The target was a bacterial DUF2190 domain-containing protein, or one domain of it, with this sequence: MNIPGLTTAKRAVGAVAPRRICVHGASDGLAAQAADGTALLIGISTDIPANDGQSFDVYRSGLAPVEYGGNVTRGNPLTADSLGRAIAATIPPAATTYIIGFAEESGVLGDIGSALIAPAVLPVSA

Its binding site combined a largely hydrophobic strand surface with neighbouring proline-rich loops and a charged edge. The starting design was a helical minibinder of 70 residues: SEKYKKMSDAEWEKLSEPYSQIIINIADRMSEDDIEATVESFKGQFAGYNPKLGERLKRVFERRYAEYKQ

In the starting complex, the binder's second and third helices covered the target's Ile91, Pro92, Phe102 and Pro123, while its first helix reached the target's Ser125. All structures and binding changes came from a model's prediction for each variant, and none was measured.

In the first step, the swap F46Q was predicted to diminish binding sharply. The binder's Phe46, in the third helix, had rested against the target's Ile91 and Pro92, whereas the glutamine variant could not be placed reliably on the target. A polar amide was probably a poor substitute for an aromatic ring on this nonpolar loop.

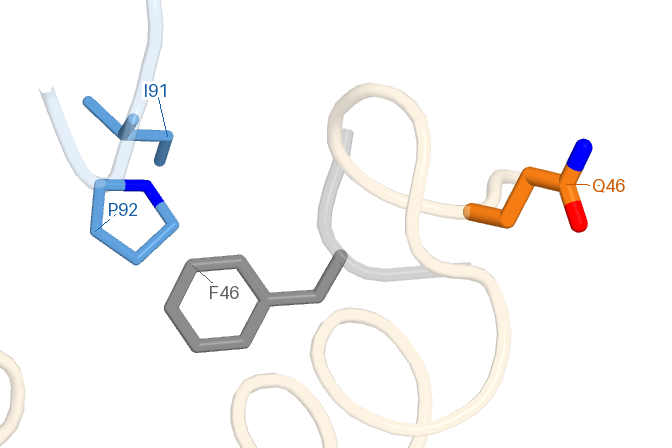
F46Q laid onto the earlier design's pose, with the old side chain in gray, the new one in orange and the target's Ile91 and Pro92 in blue. Dashes in these pictures mark polar contacts in a single prediction; the text counts only contacts that most of the models share.

F42I, one turn earlier in that helix, was predicted to diminish binding greatly. Phenylalanine had spanned the target's Pro77, Ile91 and Phe102, but isoleucine reached only Ile91. Although still hydrophobic, it seemed too short to bridge the loop and the strands.

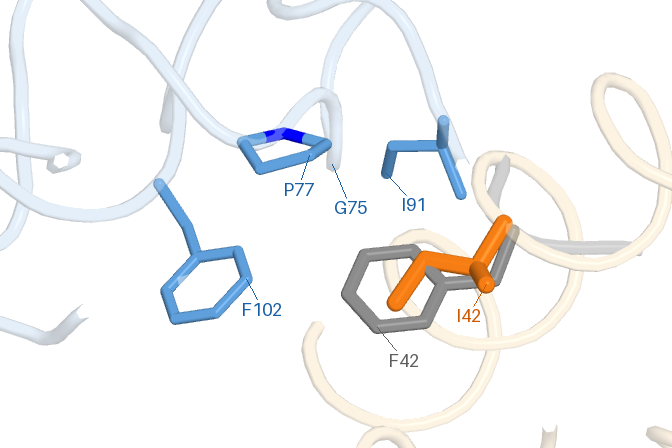
F42I beside the target's Gly75, Pro77, Ile91 and Phe102.

R56I, in the binder's fourth helix, was predicted to boost binding and was carried forward. Neither arginine nor isoleucine made a lasting contact with the target, so the contacts did not explain the gain. An effect on the packing of the binder's own helices was one possibility.

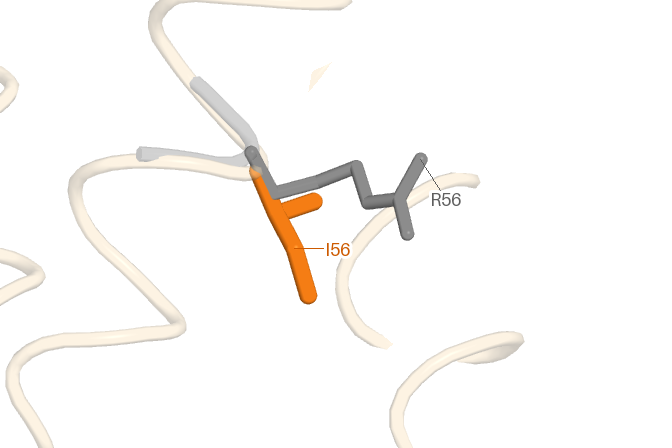
R56I, with no target residue near enough to be drawn.

T38V, in the third helix, was predicted to boost binding and joined R56I in the best design so far. Threonine had lain against the target's Phe102; valine kept that contact and also met the target's Gly75. The swap exchanged a hydroxyl for a methyl group with little change in shape, which probably suited this close, nonpolar spot.

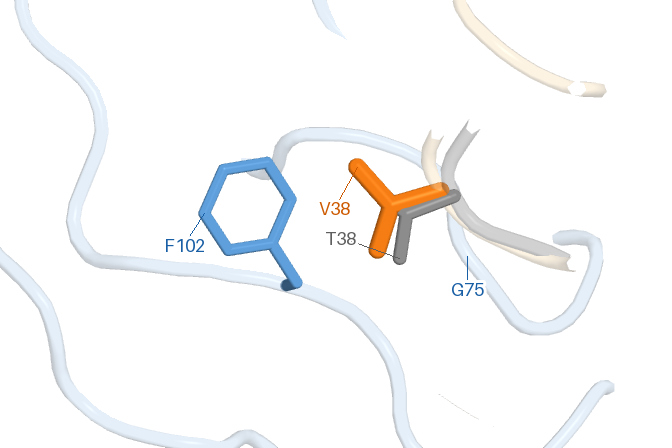
T38V against the target's Gly75 and Phe102.

The next step, Q45M, left predicted binding about level with the best design so far and was not kept. From the third helix, glutamine had hydrogen-bonded to the backbone of the target's Ala89 and touched Thr90 and Ile91. Methionine gave up the bond, retained the packing and added the target's Pro77, so extra nonpolar contact may have offset the loss.

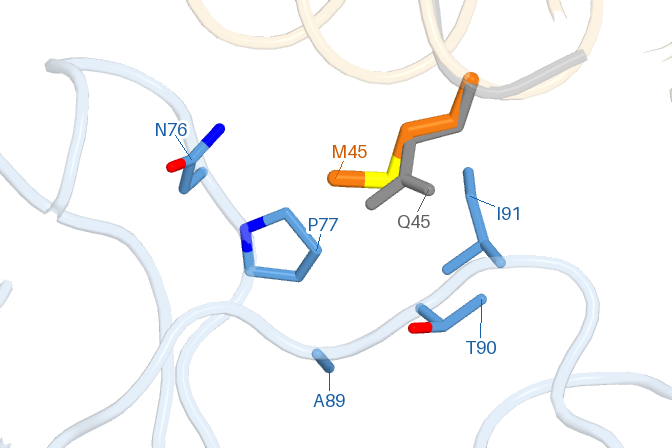
Q45M among the target's Pro77, Ala89, Thr90 and Ile91.

Y4I, in the first helix, made little difference to predicted binding and was set aside. Like tyrosine, isoleucine lay against the target's Pro92 and Ser125, although it lacked the hydrogen bond to the Pro93 backbone. Elsewhere, the binder's Gln45 gained a bond to the backbone of the target's Ile91, and the binder's Leu15 left the target's Val124. Tyrosine's hydrogen bond appeared dispensable while the packing remained.

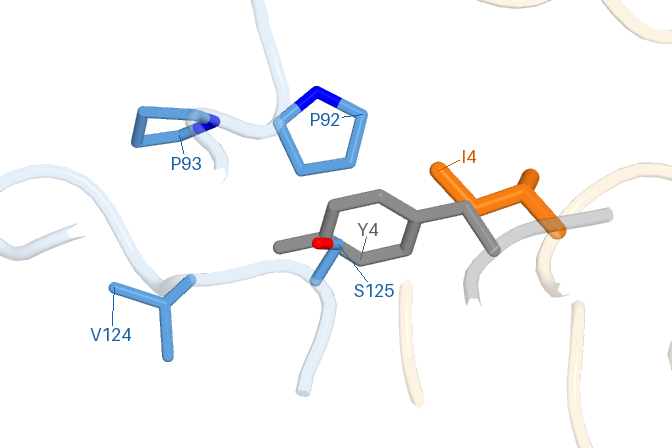
Y4I near the target's Pro92, Pro93, Val124 and Ser125.

I22W, in the second helix, was predicted to diminish binding substantially. Isoleucine had sat against the target's Phe102 and Pro123. Tryptophan also reached the target's Ile99, Val121 and Leu122 and bonded to the Val121 backbone, but the binder's Tyr4, Met7 and Trp12 each lost an interaction. The larger ring may have shifted the binder, at a cost that new backbone hydrogen bonds from its Ser41 and Gln45 did not repay.

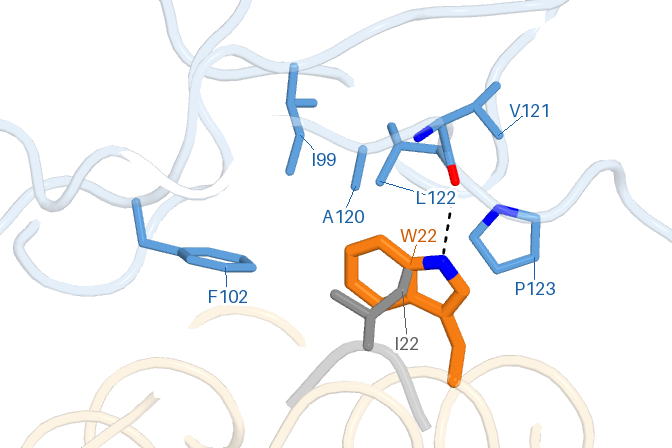
I22W among the target's Ile99, Phe102, Val121, Leu122 and Pro123.

With D34Y, early in the third helix, predicted binding was essentially unchanged, and the swap was not retained. Aspartate had formed a salt bridge with the target's Arg74 while lying near the like-charged Glu104. Tyrosine instead lay along the target's Arg74, Ala103, Glu104 and Leu116 and bonded to the backbone of Phe102 and Ala103, while the binder's Asp33 took over the salt bridge. The two arrangements seemed to be of similar worth.

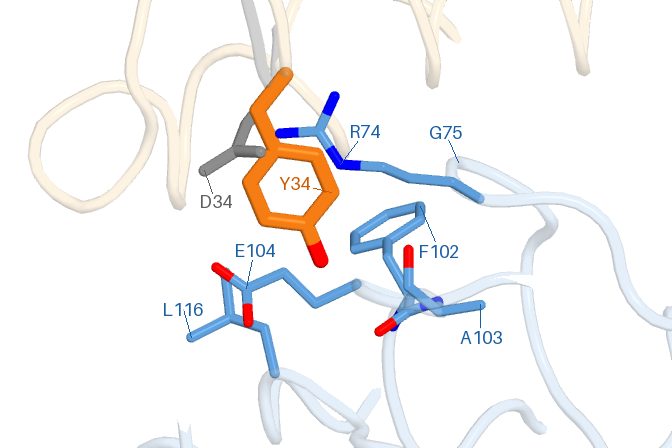
D34Y with the target's Arg74, Phe102, Ala103, Glu104 and Leu116.

S20A, in the second helix, had no appreciable effect on predicted binding and was dropped. Neither side chain engaged the target consistently, which fitted a position outside the interface. The binder's Tyr4 and Gln45 gained hydrogen bonds to the target's backbone without evident benefit.

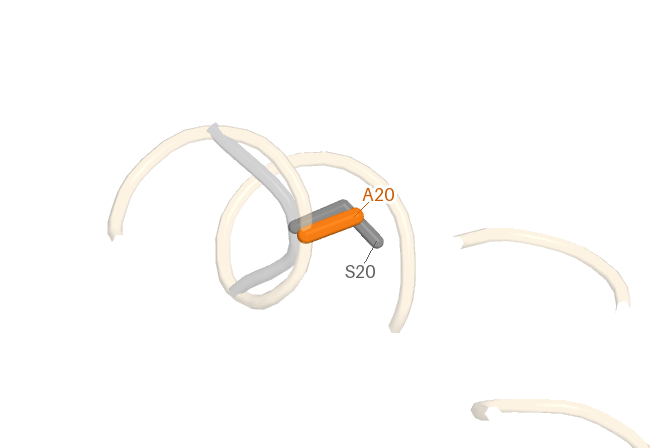
S20A, with no target residue within drawing range.

The following step, Y4R, was predicted to diminish binding. Arginine bonded to the target's Ser125 and Pro92 backbone and touched Ala94, but it lost the packing against Pro92 and Ser125 that tyrosine and isoleucine had shared. The binder's Met7 and Leu15 also lost contacts at the target's C-terminal end. Together, the variants suggested that this position favored nonpolar packing over hydrogen bonds.

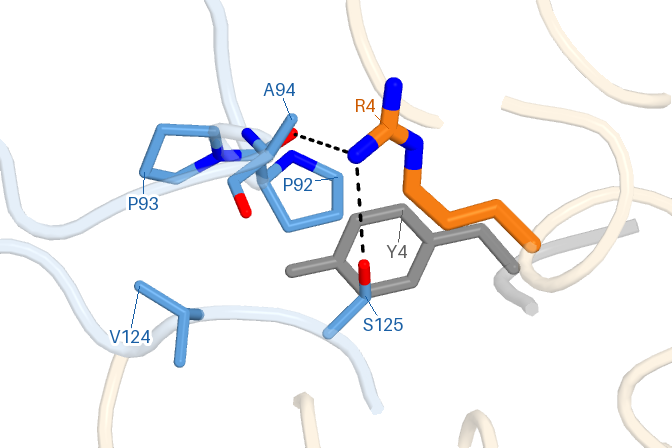
Y4R beside the target's Pro92, Pro93, Ala94 and Ser125.

D33W was predicted to diminish binding severely. The binder's Asp33 had only grazed the target's Arg74 at the edge of the site, yet the tryptophan variant gave no dependable binding arrangement. Added bulk or the loss of a negative charge near the arginine may have contributed, but so slight a contact did not account for the size of the effect.

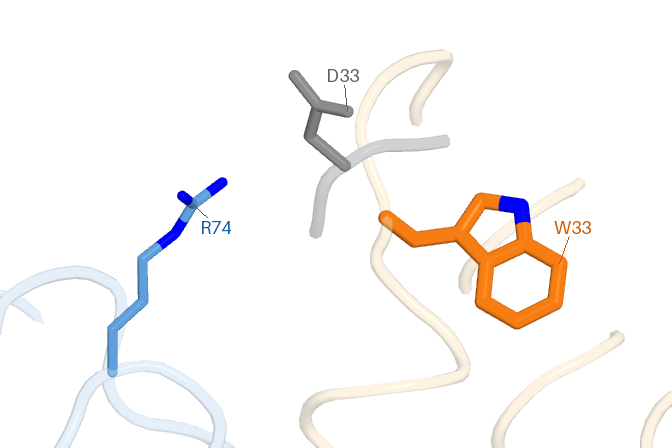
D33W laid onto the earlier design's pose near the target's Arg74.

V38W was predicted to diminish binding by a wide margin. Valine had fitted against the target's Gly75 and Phe102, whereas with tryptophan the binder's placement became uncertain. Set beside T38V, this suggested a space that welcomed a small hydrophobic group but had no room for a double ring.

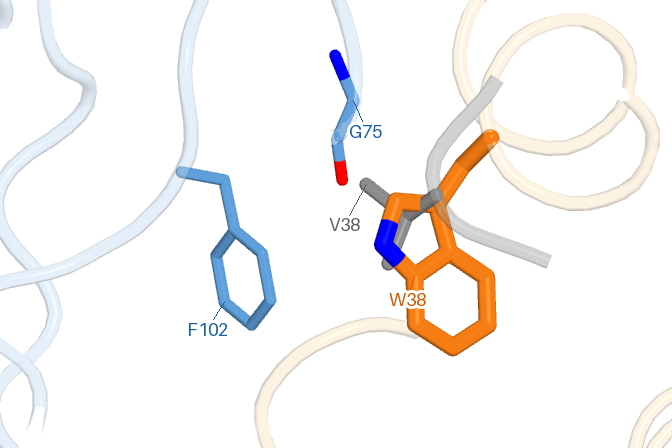
V38W laid onto the earlier design's pose by the target's Gly75 and Phe102.

The swap F46L was predicted to diminish binding strongly. Leucine still touched the target's Ile91 and Pro92, but the binder's Tyr4 lost its hold on the target's Pro92, Pro93 and Ser125. Since both glutamine and leucine fared badly, the size and flat shape of phenylalanine probably mattered, perhaps partly by helping to position the first helix.

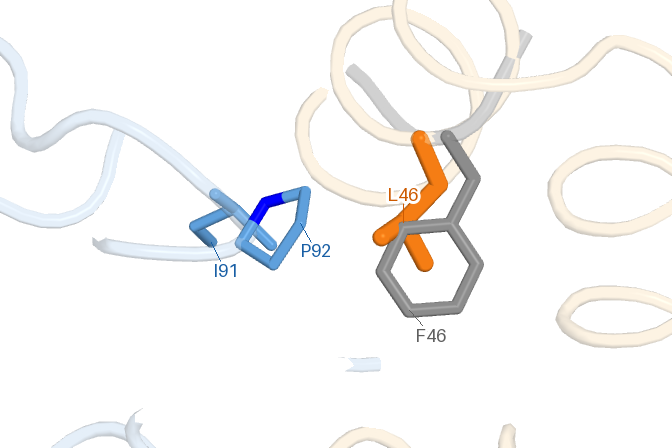
F46L against the target's Ile91 and Pro92.

M7S, in the loop after the binder's first helix, was predicted to diminish binding markedly. Methionine had leaned on the target's Ser125, while serine made no persistent contact. The binder's Tyr4, Trp12 and Leu15 also lost interactions with the target's prolines, suggesting that the long nonpolar side chain helped to organize this end of the binder.

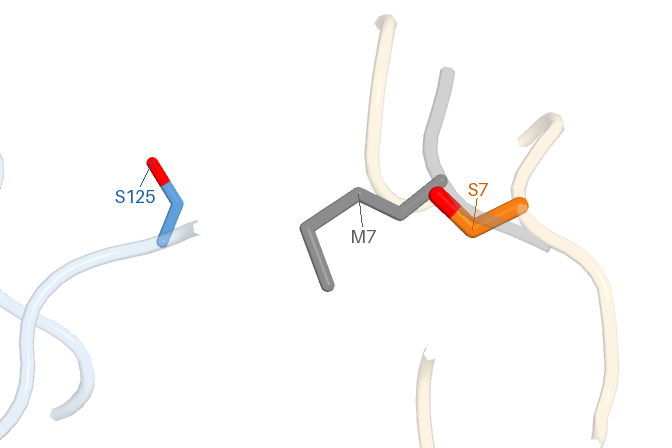
M7S near the target's Ser125.

Predicted binding held roughly steady with Q45F, which was not adopted. Phenylalanine preserved the contacts with the target's Thr90 and Ile91 but could not bond to the Ala89 backbone. As with methionine, covering this loop seemed sufficient without the hydrogen bond.

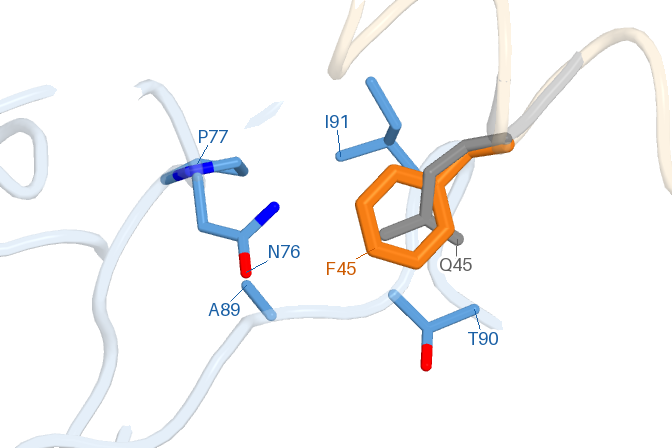
Q45F alongside the target's Ala89, Thr90 and Ile91.

S41Y, in the third helix, was predicted to leave binding much as it was, and serine was retained. Serine had touched the target's Gly75 and bonded to Asn76; tyrosine stretched across Asn76, Pro77 and Ile91 to bond with the Ala89 backbone. The binder's Gln45 switched its own bond from the target's Ala89 to Ile91, and the binder's Ala37 left the target's Arg74. Gains and losses apparently cancelled.

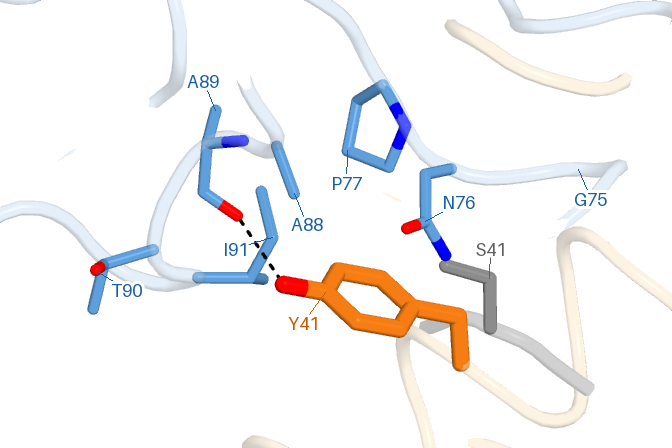
S41Y among the target's Gly75, Asn76, Pro77, Ala89 and Ile91.

Y19W, in the second helix, was predicted to diminish binding. Tyrosine had nestled among the target's Ile91, Pro92 and Pro123 and bonded to the Pro123 backbone. Tryptophan added the target's Pro93 and Leu122 but lost that bond, and the binder's Tyr4 and Met7 no longer rested on the target's Ser125. Tyrosine's smaller ring and hydroxyl probably fitted better between the two loops.

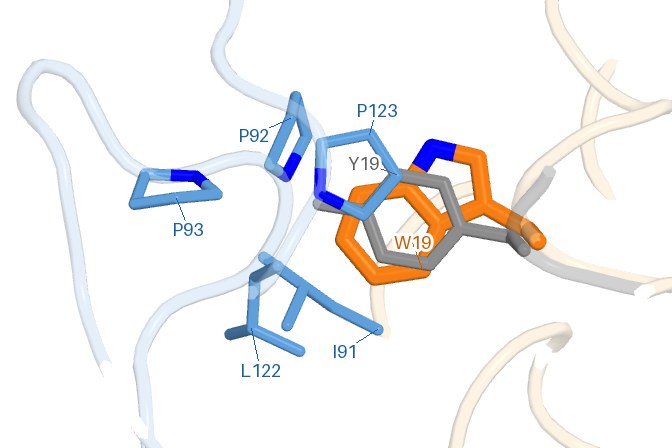
Y19W with the target's Ile91, Pro92, Pro93, Leu122 and Pro123.

R29L, at the end of the second helix, was about neutral for predicted binding and was not carried forward. Arginine had merely brushed the target's Leu116 and Ile117, and leucine made only glancing contact with Leu116. The position was probably too peripheral for a hydrophobic side chain to help.

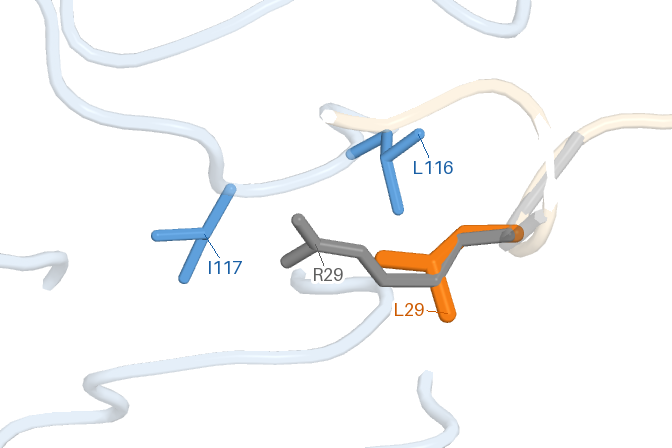
R29L near the target's Leu116 and Ile117.

A37Q, in the third helix, was predicted to diminish binding greatly. Both side chains lay against the target's Arg74, but with glutamine the binder's Met7 and Leu15 lost contact with the target's Ser125 and Val124, respectively. The local contacts offered no clear explanation, although a longer side chain might have tilted the binder.

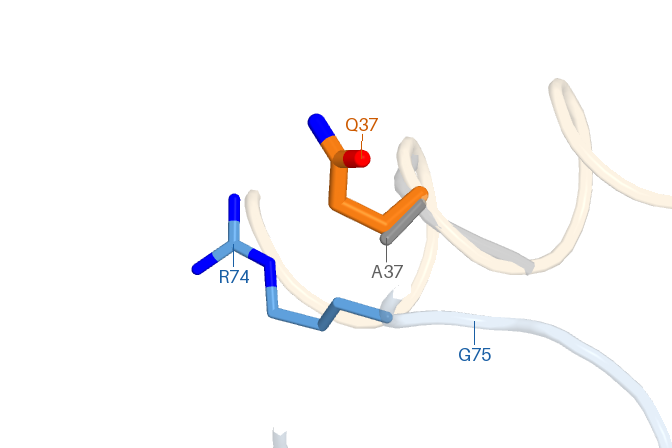
A37Q beside the target's Arg74 and Gly75.

The best design overall carried R56I and T38V, which together were predicted to boost binding greatly over the start, with a confidently modelled interface. Its sequence was: SEKYKKMSDAEWEKLSEPYSQIIINIADRMSEDDIEAVVESFKGQFAGYNPKLGEILKRVFERRYAEYKQ

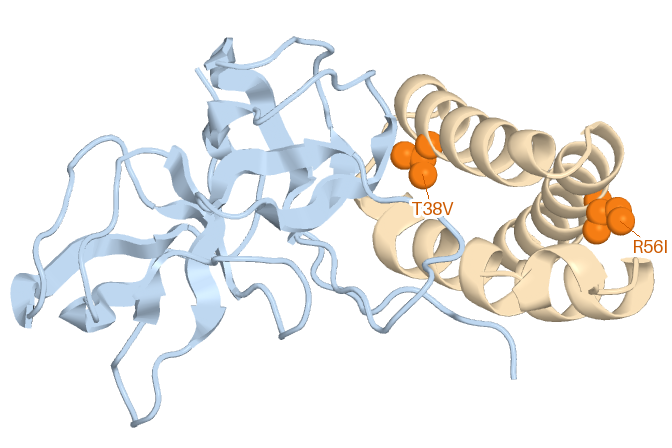
The final complex, with the target in pale blue, the binder in pale orange and the side chains changed by T38V and R56I as orange spheres.

Overall, the predictions favored a closely fitted hydrophobic face over the target's Ile91, Pro92, Phe102 and Pro123. On the binder, this meant phenylalanine at positions 42 and 46, a tyrosine at 19 able to bond to the target's backbone, and compact branched side chains at 22 and 38. Support came from nonpolar packing at position 4, methionine at 7, a small alanine at 37 and, away from the target, isoleucine at 56. Binder positions 20, 29, 34, 41 and 45 tolerated the swaps tried without gaining from them.

The predictions argued against shrinking either phenylalanine, placing tryptophan at binder positions 19, 22, 33 or 38, lengthening Ala37, or putting charged or small polar residues in place of Tyr4 and Met7, respectively. They favored side chains sized to the available space, with the binder's N-terminal region still seated on the target's loops, over larger ones that simply touched more of the target.